A phenylalanine on a helix, with lysine and glutamate neighbours, marks this site on a bacterial polymerase beta nucleotidyltransferase domain-containing protein. The binder is an antibody Fv, its heavy chain (HC) and light chain (LC) each numbered sequentially. Nothing here has been made or tested; all structures and binding effects are predictions.

Target sequence: MLDIENYQRKIISICQKYRVKSLSIFGSALTEHFNESSDVDFLIELEGAVDGIKRYMNVKFELEELFSRPVDLVMPKSLKNSRIKEYIFSNIKTVYAS

Starting binder: VH: QVQLQESGPGLVKPSETLSLTCTVSGGGDSYRLYRLGWIRQPPGKGLEWIGSISYSGSTNYNPSLKSRVTISVDTSKNQFSLKMNSMTAADTAVYYCARLRRLFRSPGGGPRSEVVDYWGQGTLVTVSS VL: QSALTQPPSVSGAPGQRVAISCTGSSANIGASGLVHWYQQLPRTAPKLLIYGYGIRRSGVPDRFSGSQSGTSASLVITGLQPEDEADYFCQSTDVITGSVVFGTGTKVTVL

Predicted structure:
């Protein structure tokens, strides 16, 4: 299980810098199966549309630097499969909200 | 802290093969994020990428050097190496080993971008005539 | 494989603004290739300064900023300091070959 509280100050700083509306962690990072080879998965919503692609990519890059591992950012609007959506929202933790 | 340290001879005779080794310490937890590479700089001049290798052994070489360059990796020793055949005076340079971080669009990949996030201190290789 | 084009030198007095251009092609910067910047102090290895879409590496002062548009990029140093006297290199990736491509380098002189 990832100790997300150790990263909280830097997560807040990144989210404020790129005007993130909300950031929530899900997947293996919230389970006992999290290990050295695990990715970190986030659900993300950005405030506004201006420079959205650049902001999205820079948030990903800064989180990857922070966790020293691949990070996947998923936007809620891209979730079309209801079974995947239900799986994600059944075990999710919000780590930033503006 | 990631540290990279070059080792090998500082002097090579013309037409002979350069052999350098780089030892990586303090690396990250996920090898999928990184590649290992070699970059050189002739005295007073710019930077030239030689090539890179993934931790699984997949290589990518500068097309202008590809015919005489071999890069290999030994993950059990946290080491990777450069061999460059047929050395000439034009190959006199400081040789850097480097860790490259892979930057991808997510998800599903896309155009690859790589950035050198850590450099070794460099080792001068002189090709004596 | 073509290098990215940079001016050989730029100069400024302490406190002034300098800008370093980096011109690439449709095969690298123009194909959504990211531009990264390195600082090389005299007799030292380069170090990463800016990556991604203008992300400053930890410990880099906010007077350094990077941007890109089309086939070109720019590094801007505001409030120029004597310790900024160094060589600066841009870097991108060729999207067809995957090759790392460096700029020709720019010497910044602080007057």
């Amino acid at each position: 299980m990832l100790d997300i509280e150790n990263y909280q100050r830097k997560i807040i700083s990144i989210c404020q810098k790129y005007r993130v509306k909300s950031l929530s962690i899900f997947g293996s990072a919230l389970t006992e199966h999290f290990n050295e080879s695990s990715d970190v998965d986030f659900l993300i919503e950005l405030e506004g549309a201006v420079d959205g692609i650049k902001r999205y990519m820079n948030v990903k890059f800064e989180l990857e630097e922070l966790f020293s591992r691949p990070v996947d950012l998923v936007m809620p609007k891209s979730l079309k499969n209801s079974r995947i959506k239900e799986y994600i929202f059944s075990n999710i933790k919000t780590v930033y909200a503006s | 802290q990631v540290q990279l340290q070059e080792s090998g001879p500082g002097l090579v005779k013309p037409s002979e093969t350069l052999s350098l080794t780089c030892t990586v310490s303090g690396g990250g937890d996920s090898y999928r994020l990184y590649r290992l590479g070699w970059i050189r700089q002739p005295p007073g001049k710019g930077l030239e990428w030689i090539g890179s290798i993934s931790y699984s052994g997949s290589t990518n070489y500068n097309p202008s050097l590809k015919s005489r360059v071999t890069i290999s990796v030994d993950t059990s020793k946290n080491q990777f190496s450069l061999k460059m055949n047929s050395m000439t005076a034009a190959d006199t340079a400081v040789y850097y080993c480097a860790r490259l971080r892979r930057l991808f669009r997510s998800p599903g990949g896309g155009p690859r971008s790589e950035v050198v996030d850590y450099w070794g201190q460099g080792t001068l290789v002189t090709v004596s005539s | 494989q073509s290098a990215l084009t940079q001016p050989p030198s730029v100069s400024g007095a302490p406190g002034q603004r300098v800008a370093i251009s980096c011109t690439g092609s449709s095969a690298n910067i123009g194909a959504s290739g990211l531009v990264h910047w390195y600082q090389q102090l005299p007799r030292t290895a380069p170090k990463l300064l800016i990556y991604g879409y203008g992300i400053r590496r930890s410990g880099v002062p906010d007077r350094f900023s990077g941007s890109q548009s089309g086939t070109s990029a720019s590094l801007v140093i505001t409030g120029l300091q004597p310790e900024d006297e160094a060589d600066y290199f841009c870097q991108s990736t060729d999207v067809i070959t995957g090759s790392v491509v460096f700029g020709t380098g720019t010497k910044v002189t602080v007057l």

Each mutant is compared with the parent sequence, the best design so far. Its swaps carry forward only where stated.

## Mutant 1

HC S106E replaces a CDR-H3 serine resting against target Lys60. LC Y53S replaces a CDR-L2 tyrosine that lies against target Lys54 and Met57 and hydrogen-bonds through its backbone to Asn58. Does predicted binding retain, exceed or fall short of the parent's level?

Result: It falls far short. No reliable pose emerges. Serine probably cannot cover the surface the ring did, though the glutamate may also contribute.

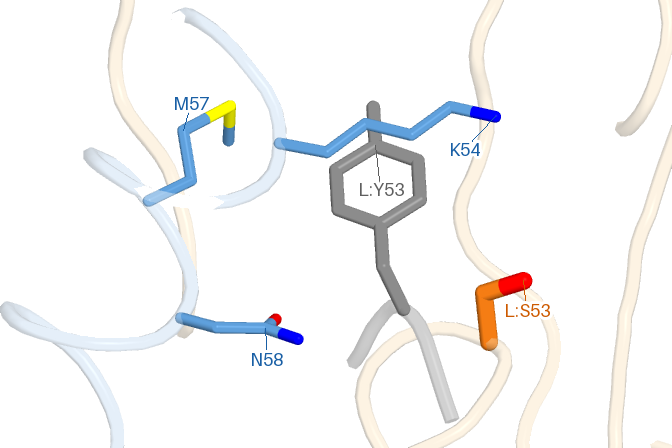
LC Y53S overlaid on the parent pose near target Lys54, Met57 and Asn58, with the old side chain gray, the new orange and target residues blue. The close-ups each come from a single predicted structure, whose polar contacts are dashed; a bond that most other predictions lack is treated as absent in the text.

## Mutant 2

LC Y51H changes a framework tyrosine that touches and hydrogen-bonds to target Glu65, while LC Y53W enlarges the ring beside target Lys54 and Met57. Is this a neutral change for predicted binding?

Result: No, it is strongly detrimental. The model cannot place the binder with confidence. Histidine may not reach Glu65, and tryptophan may fit poorly.

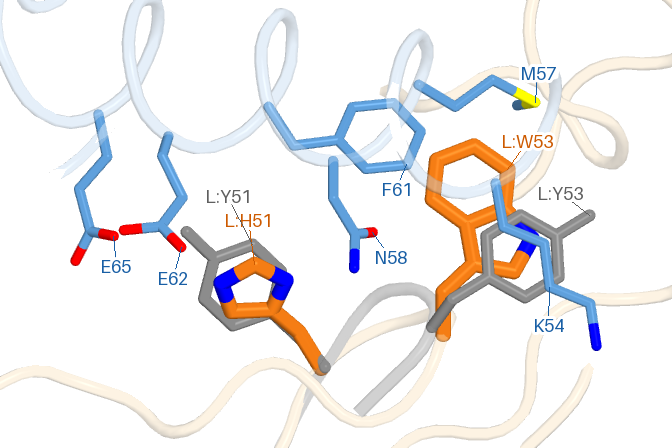
LC Y53W and Y51H overlaid on the parent pose near target Lys54, Met57, Asn58 and Glu65.

## Mutant 3

HC L33K replaces a CDR-H1 leucine nestled against target Arg69 and Pro70. LC Y53L removes the ring beside target Met57. Is the pair predicted to strengthen or weaken binding?

Result: Predicted to weaken it greatly. The pose becomes uncertain. Lysine plausibly repels Arg69, and leucine lacks tyrosine's flat face.

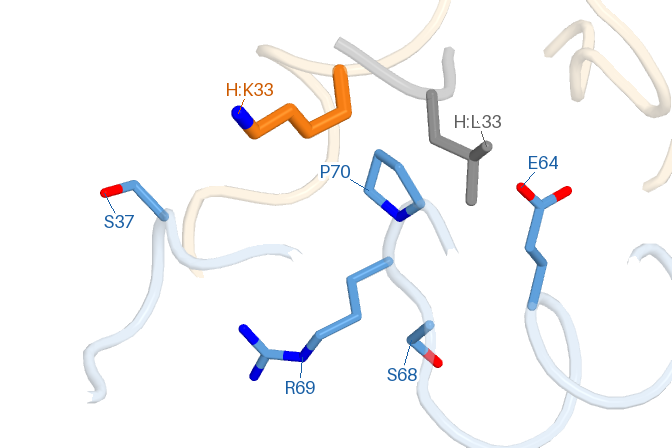
HC L33K overlaid on the parent pose near target Arg69 and Pro70.

## Mutant 4

In CDR-H3, HC F104Y adds a hydroxyl to a ring grazing target Lys60 and Phe61, and HC P107S replaces a proline brushing target Tyr56. Is this favourable or unfavourable for modelled binding?

Result: Favourable, and this becomes the parent sequence. Tyr104 makes the same light contacts, Ser107 makes no lasting ones, and HC Arg101 loses its packing and salt bridge with target Glu64. The contacts do not explain the gain.

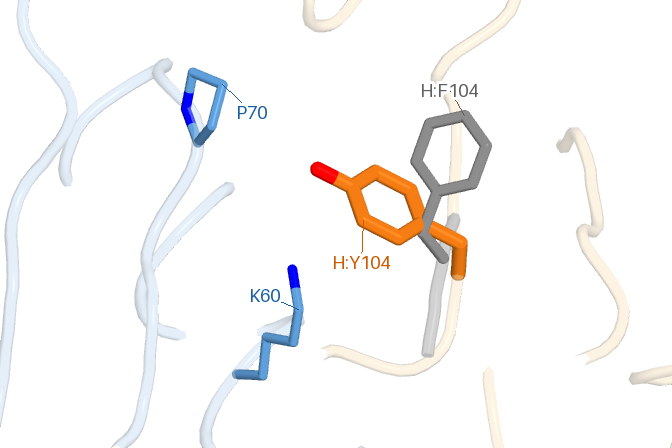
HC F104Y with target Lys60 and Pro70.

## Mutant 5

HC G28S changes a CDR-H1 glycine with no regular target contact. HC R105L replaces a CDR-H3 arginine lying against target Met57. A colleague expects poorer binding; does the prediction agree?

Result: No, predicted binding is comparable, so the parent stays. Ser28 hydrogen-bonds to the backbone of target Ser68, and HC Arg101 again touches target Glu64, but Leu105 only skims Met57 and Phe61. Small gains and losses may cancel.

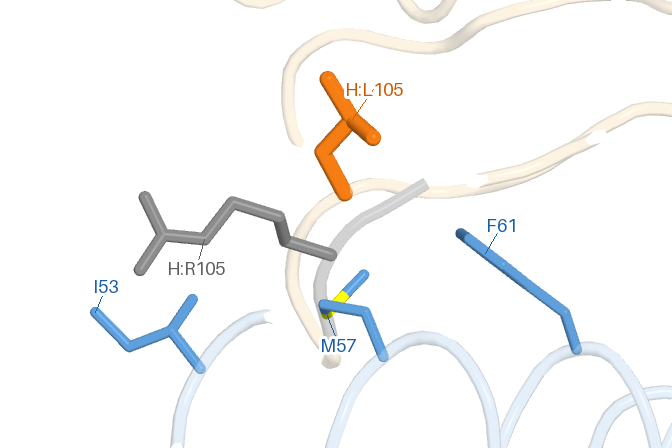
HC R105L with target Ile53, Met57 and Phe61.

## Mutant 6

HC R102G removes a CDR-H3 arginine grazing target Glu64. LC I55Y replaces a CDR-L2 isoleucine seated against target Asn58, Phe61 and Glu62. Does the mutant match, exceed or fall short of the parent's predicted binding?

Result: It falls far short. No dependable pose is found. Tyrosine may be too bulky for isoleucine's niche, and glycine may loosen CDR-H3.

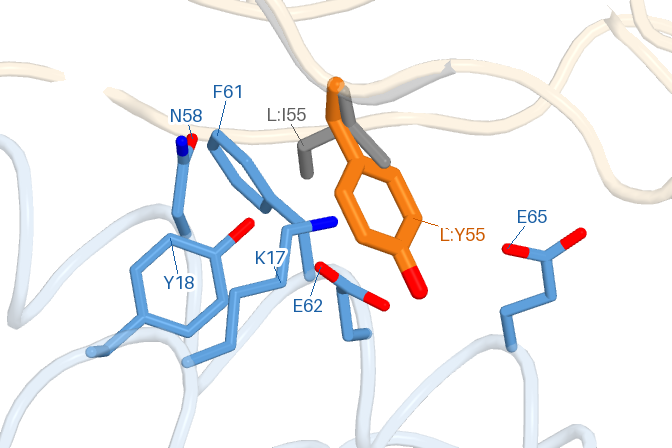
LC I55Y overlaid on the parent pose near target Asn58, Phe61 and Glu62.

## Mutant 7

HC Y34H changes a CDR-H1 tyrosine brushing target Ser68. HC R101H replaces an arginine that lies along target Glu65 and hydrogen-bonds to the Phe61 backbone. Is the computed effect on binding neutral?

Result: No, it is very detrimental. The binder's placement becomes unreliable. Histidine, shorter and mostly uncharged, probably cannot replace arginine beside this acidic stretch, though either swap could be responsible.

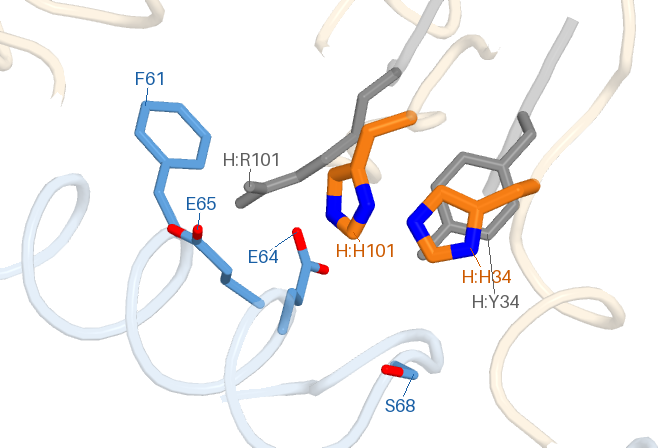
HC R101H and Y34H with target Phe61, Glu64, Glu65 and Ser68.

## Mutant 8

HC Y34M and HC Y104K remove rings at the interface's edge, the first near target Ser68, the second near target Lys60 and Phe61. Are they predicted to strengthen or weaken binding?

Result: Predicted to weaken it greatly. Lys104 makes a backbone hydrogen bond with target Lys60, while Met34 loses touch with the target. HC Arg32 loses its hydrogen bond to target Ser37, and HC Leu33 leaves target Ser68. Tyr34 may support CDR-H1, and neighbouring lysines may repel.

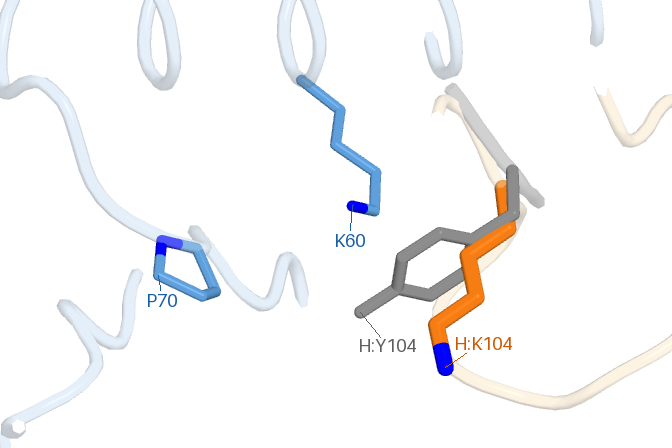
HC Y104K with target Lys60 and Pro70.

## Mutant 9

HC R112S in CDR-H3 and LC V95A in CDR-L3 shorten side chains that make no persistent target contact. Is this favourable or unfavourable for predicted binding?

Result: Favourable, and both swaps join the parent sequence. Neither new residue engages the target, but HC Ser107 now rests against target Asp72. The benefit may be indirect, through loop shape.

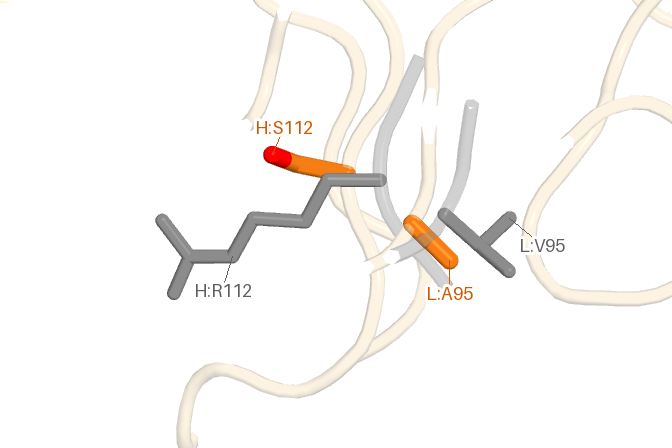
HC R112S and LC V95A, with no target residue close enough to draw.

## Mutant 10

HC Y34F removes a hydroxyl from the ring near target Ser68. LC I55G deletes the side chain against target Asn58, Phe61 and Glu62. Would a colleague be right to expect weaker modelled binding?

Result: Yes, much weaker. Phe34 still brushes Ser68, but Gly55 only grazes target Tyr18 and Asn58, and HC Ser107 leaves target Asp72. New contacts, LC Tyr53 with target Phe61 and the LC Arg56 backbone with target Lys17, do not compensate. Lost isoleucine packing is the likelier cause.

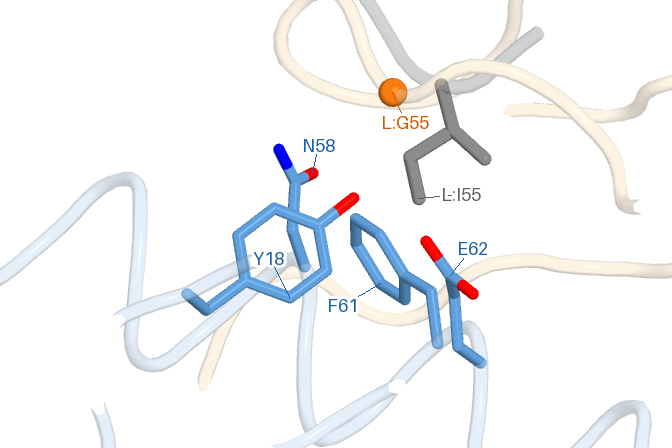
LC I55G with target Tyr18, Asn58, Phe61 and Glu62.

## Mutant 11

HC R105L again replaces the arginine against target Met57, now with HC S107R at the serine touching target Asp72. Does predicted binding hold, rise or fall?

Result: It roughly holds, and the parent stays. Leu105 skims target Met57 and Phe61, and Arg107 finds no stable partner despite the nearby aspartate. Neither original contact seems essential.

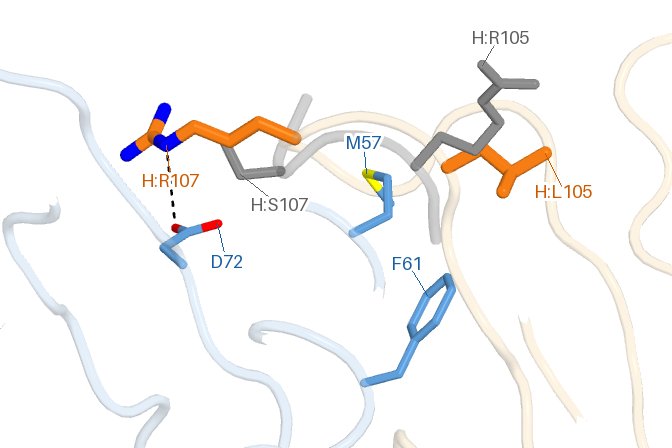
HC R105L and S107R with target Met57, Phe61 and Asp72.

## Mutant 12

HC S30N enlarges a CDR-H1 serine against target Arg69, and LC I55Y replaces the isoleucine beside target Phe61. Is this neutral for predicted binding?

Result: No, it is highly detrimental. The pose cannot be trusted. Both mutants carrying LC Tyr55 behave this way, which suggests crowding there, although the swap is never tried alone.

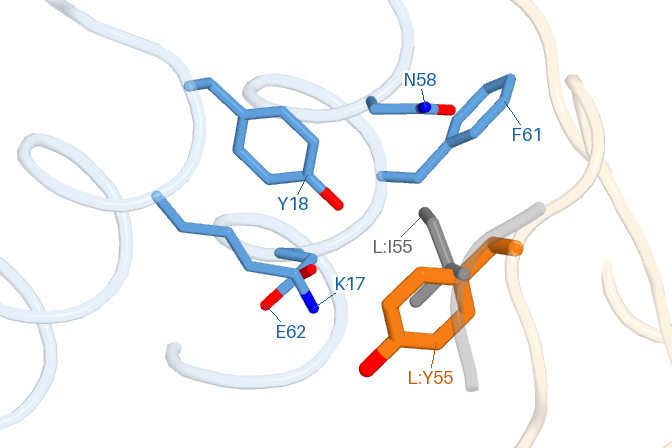
LC I55Y with target Tyr18, Asn58, Phe61 and Glu62.

## Mutant 13

HC S107T adds a methyl to the serine against target Asp72. LC I55N puts a similarly sized polar residue where isoleucine meets target Asn58, Phe61 and Glu62. Is binding predicted to strengthen or weaken?

Result: Predicted to weaken greatly. Thr107 brushes target Tyr56 and Asp72. Asn55 hydrogen-bonds to target Lys17, Tyr18 and Glu62 and still lies against Asn58, but leaves Phe61. Hydrogen bonds, which must compete with water, apparently cannot replace that hydrophobic contact.

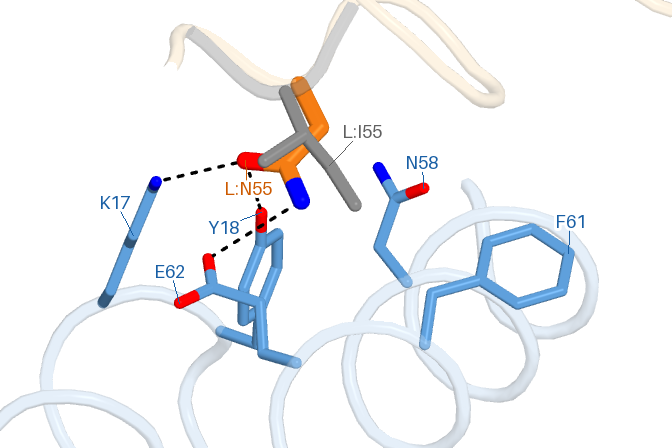
LC I55N with target Lys17, Tyr18, Asn58, Phe61 and Glu62.

## Mutant 14

In CDR-H1, HC D29S replaces an aspartate pressed against target Glu36, and HC Y31S replaces a tyrosine with no lasting target contact. Is the pair favourable or unfavourable for computed binding?

Result: Favourable, and this becomes the parent sequence. Ser29 settles against target Ser68, Ser31 stays clear of the target, and HC Ser107 leaves target Asp72. Relieving repulsion between two negative charges is a plausible reason, though Y31S may contribute.

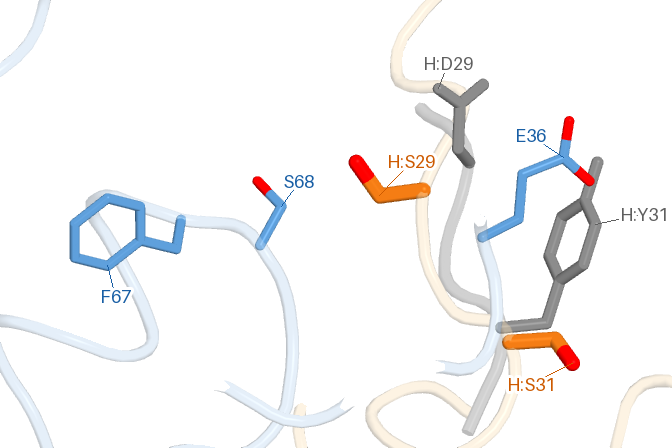
HC D29S and Y31S with target Glu36, Phe67 and Ser68.

## Mutant 15

LC Y53H shrinks the ring against target Lys54 and Met57, and LC I55S replaces the isoleucine against target Asn58, Phe61 and Glu62. My colleague expects poorer binding; do the predictions concur?

Result: Yes, it is predicted to be far poorer. His53 keeps tyrosine's contacts, whereas Ser55 hydrogen-bonds to target Tyr18 and Glu62 but loses Asn58 and Phe61. The binder shifts, and HC Arg32 loses its hydrogen bond to target Ser37. Lost hydrophobic packing again seems likely.

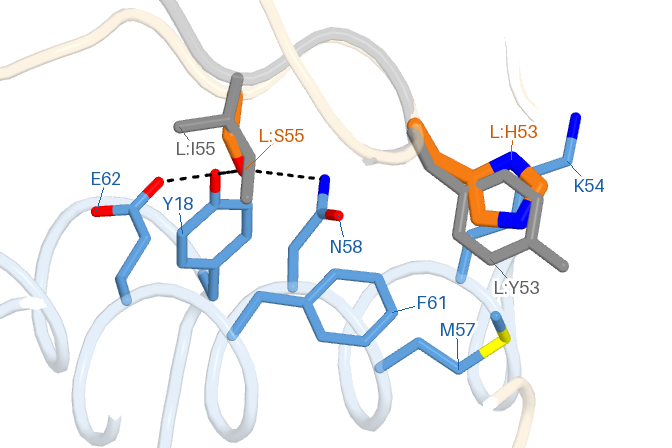
LC I55S and Y53H with target Tyr18, Lys54, Met57, Asn58, Phe61 and Glu62.

## What the target wants

The best design is mutant 14, carrying HC D29S, Y31S, F104Y, P107S and R112S, plus LC V95A. It is predicted to bind far better than the start, with a confidently modelled interface.

Final binder: VH: QVQLQESGPGLVKPSETLSLTCTVSGGGSSSRLYRLGWIRQPPGKGLEWIGSISYSGSTNYNPSLKSRVTISVDTSKNQFSLKMNSMTAADTAVYYCARLRRLYRSSGGGPSSEVVDYWGQGTLVTVSS VL: QSALTQPPSVSGAPGQRVAISCTGSSANIGASGLVHWYQQLPRTAPKLLIYGYGIRRSGVPDRFSGSQSGTSASLVITGLQPEDEADYFCQSTDAITGSVVFGTGTKVTVL

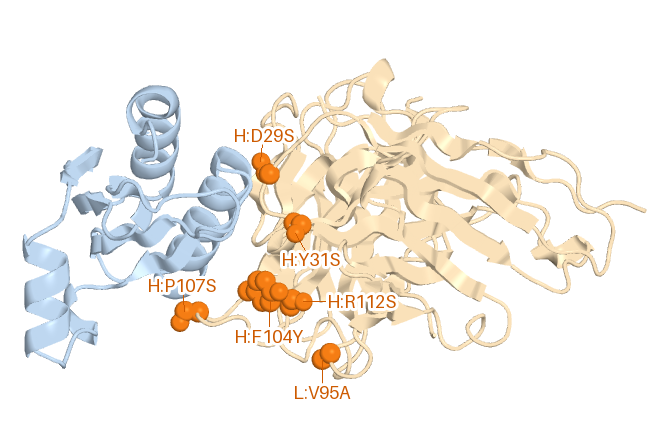
The final complex, with the target pale blue, the binder pale orange and side chains that differ from the start as orange spheres.

The predictions favor hydrophobic side chains around target Phe61, supplied by LC Ile55, LC Leu34 and HC Leu103, with LC Tyr53 against target Lys54 and Met57. Target Glu65 suits a hydrogen-bond donor and positive partners: LC Tyr51, LC Arg57 and HC Arg101. On the target's loops, HC Leu33 covers Arg69 and Pro70, while HC Arg32 bonds to Ser37 and pairs with Asp39.

The modelled gains come from the periphery, including a small neutral residue at HC 29, and HC 105 and 107 tolerate some variety. Because swaps always come in pairs, individual roles remain inferences. Still, the predictions favor keeping LC Tyr53 and HC Tyr34, and avoiding bulky, tiny or polar replacements for LC Ile55, as well as like charges facing target Glu36, Lys60 or Arg69.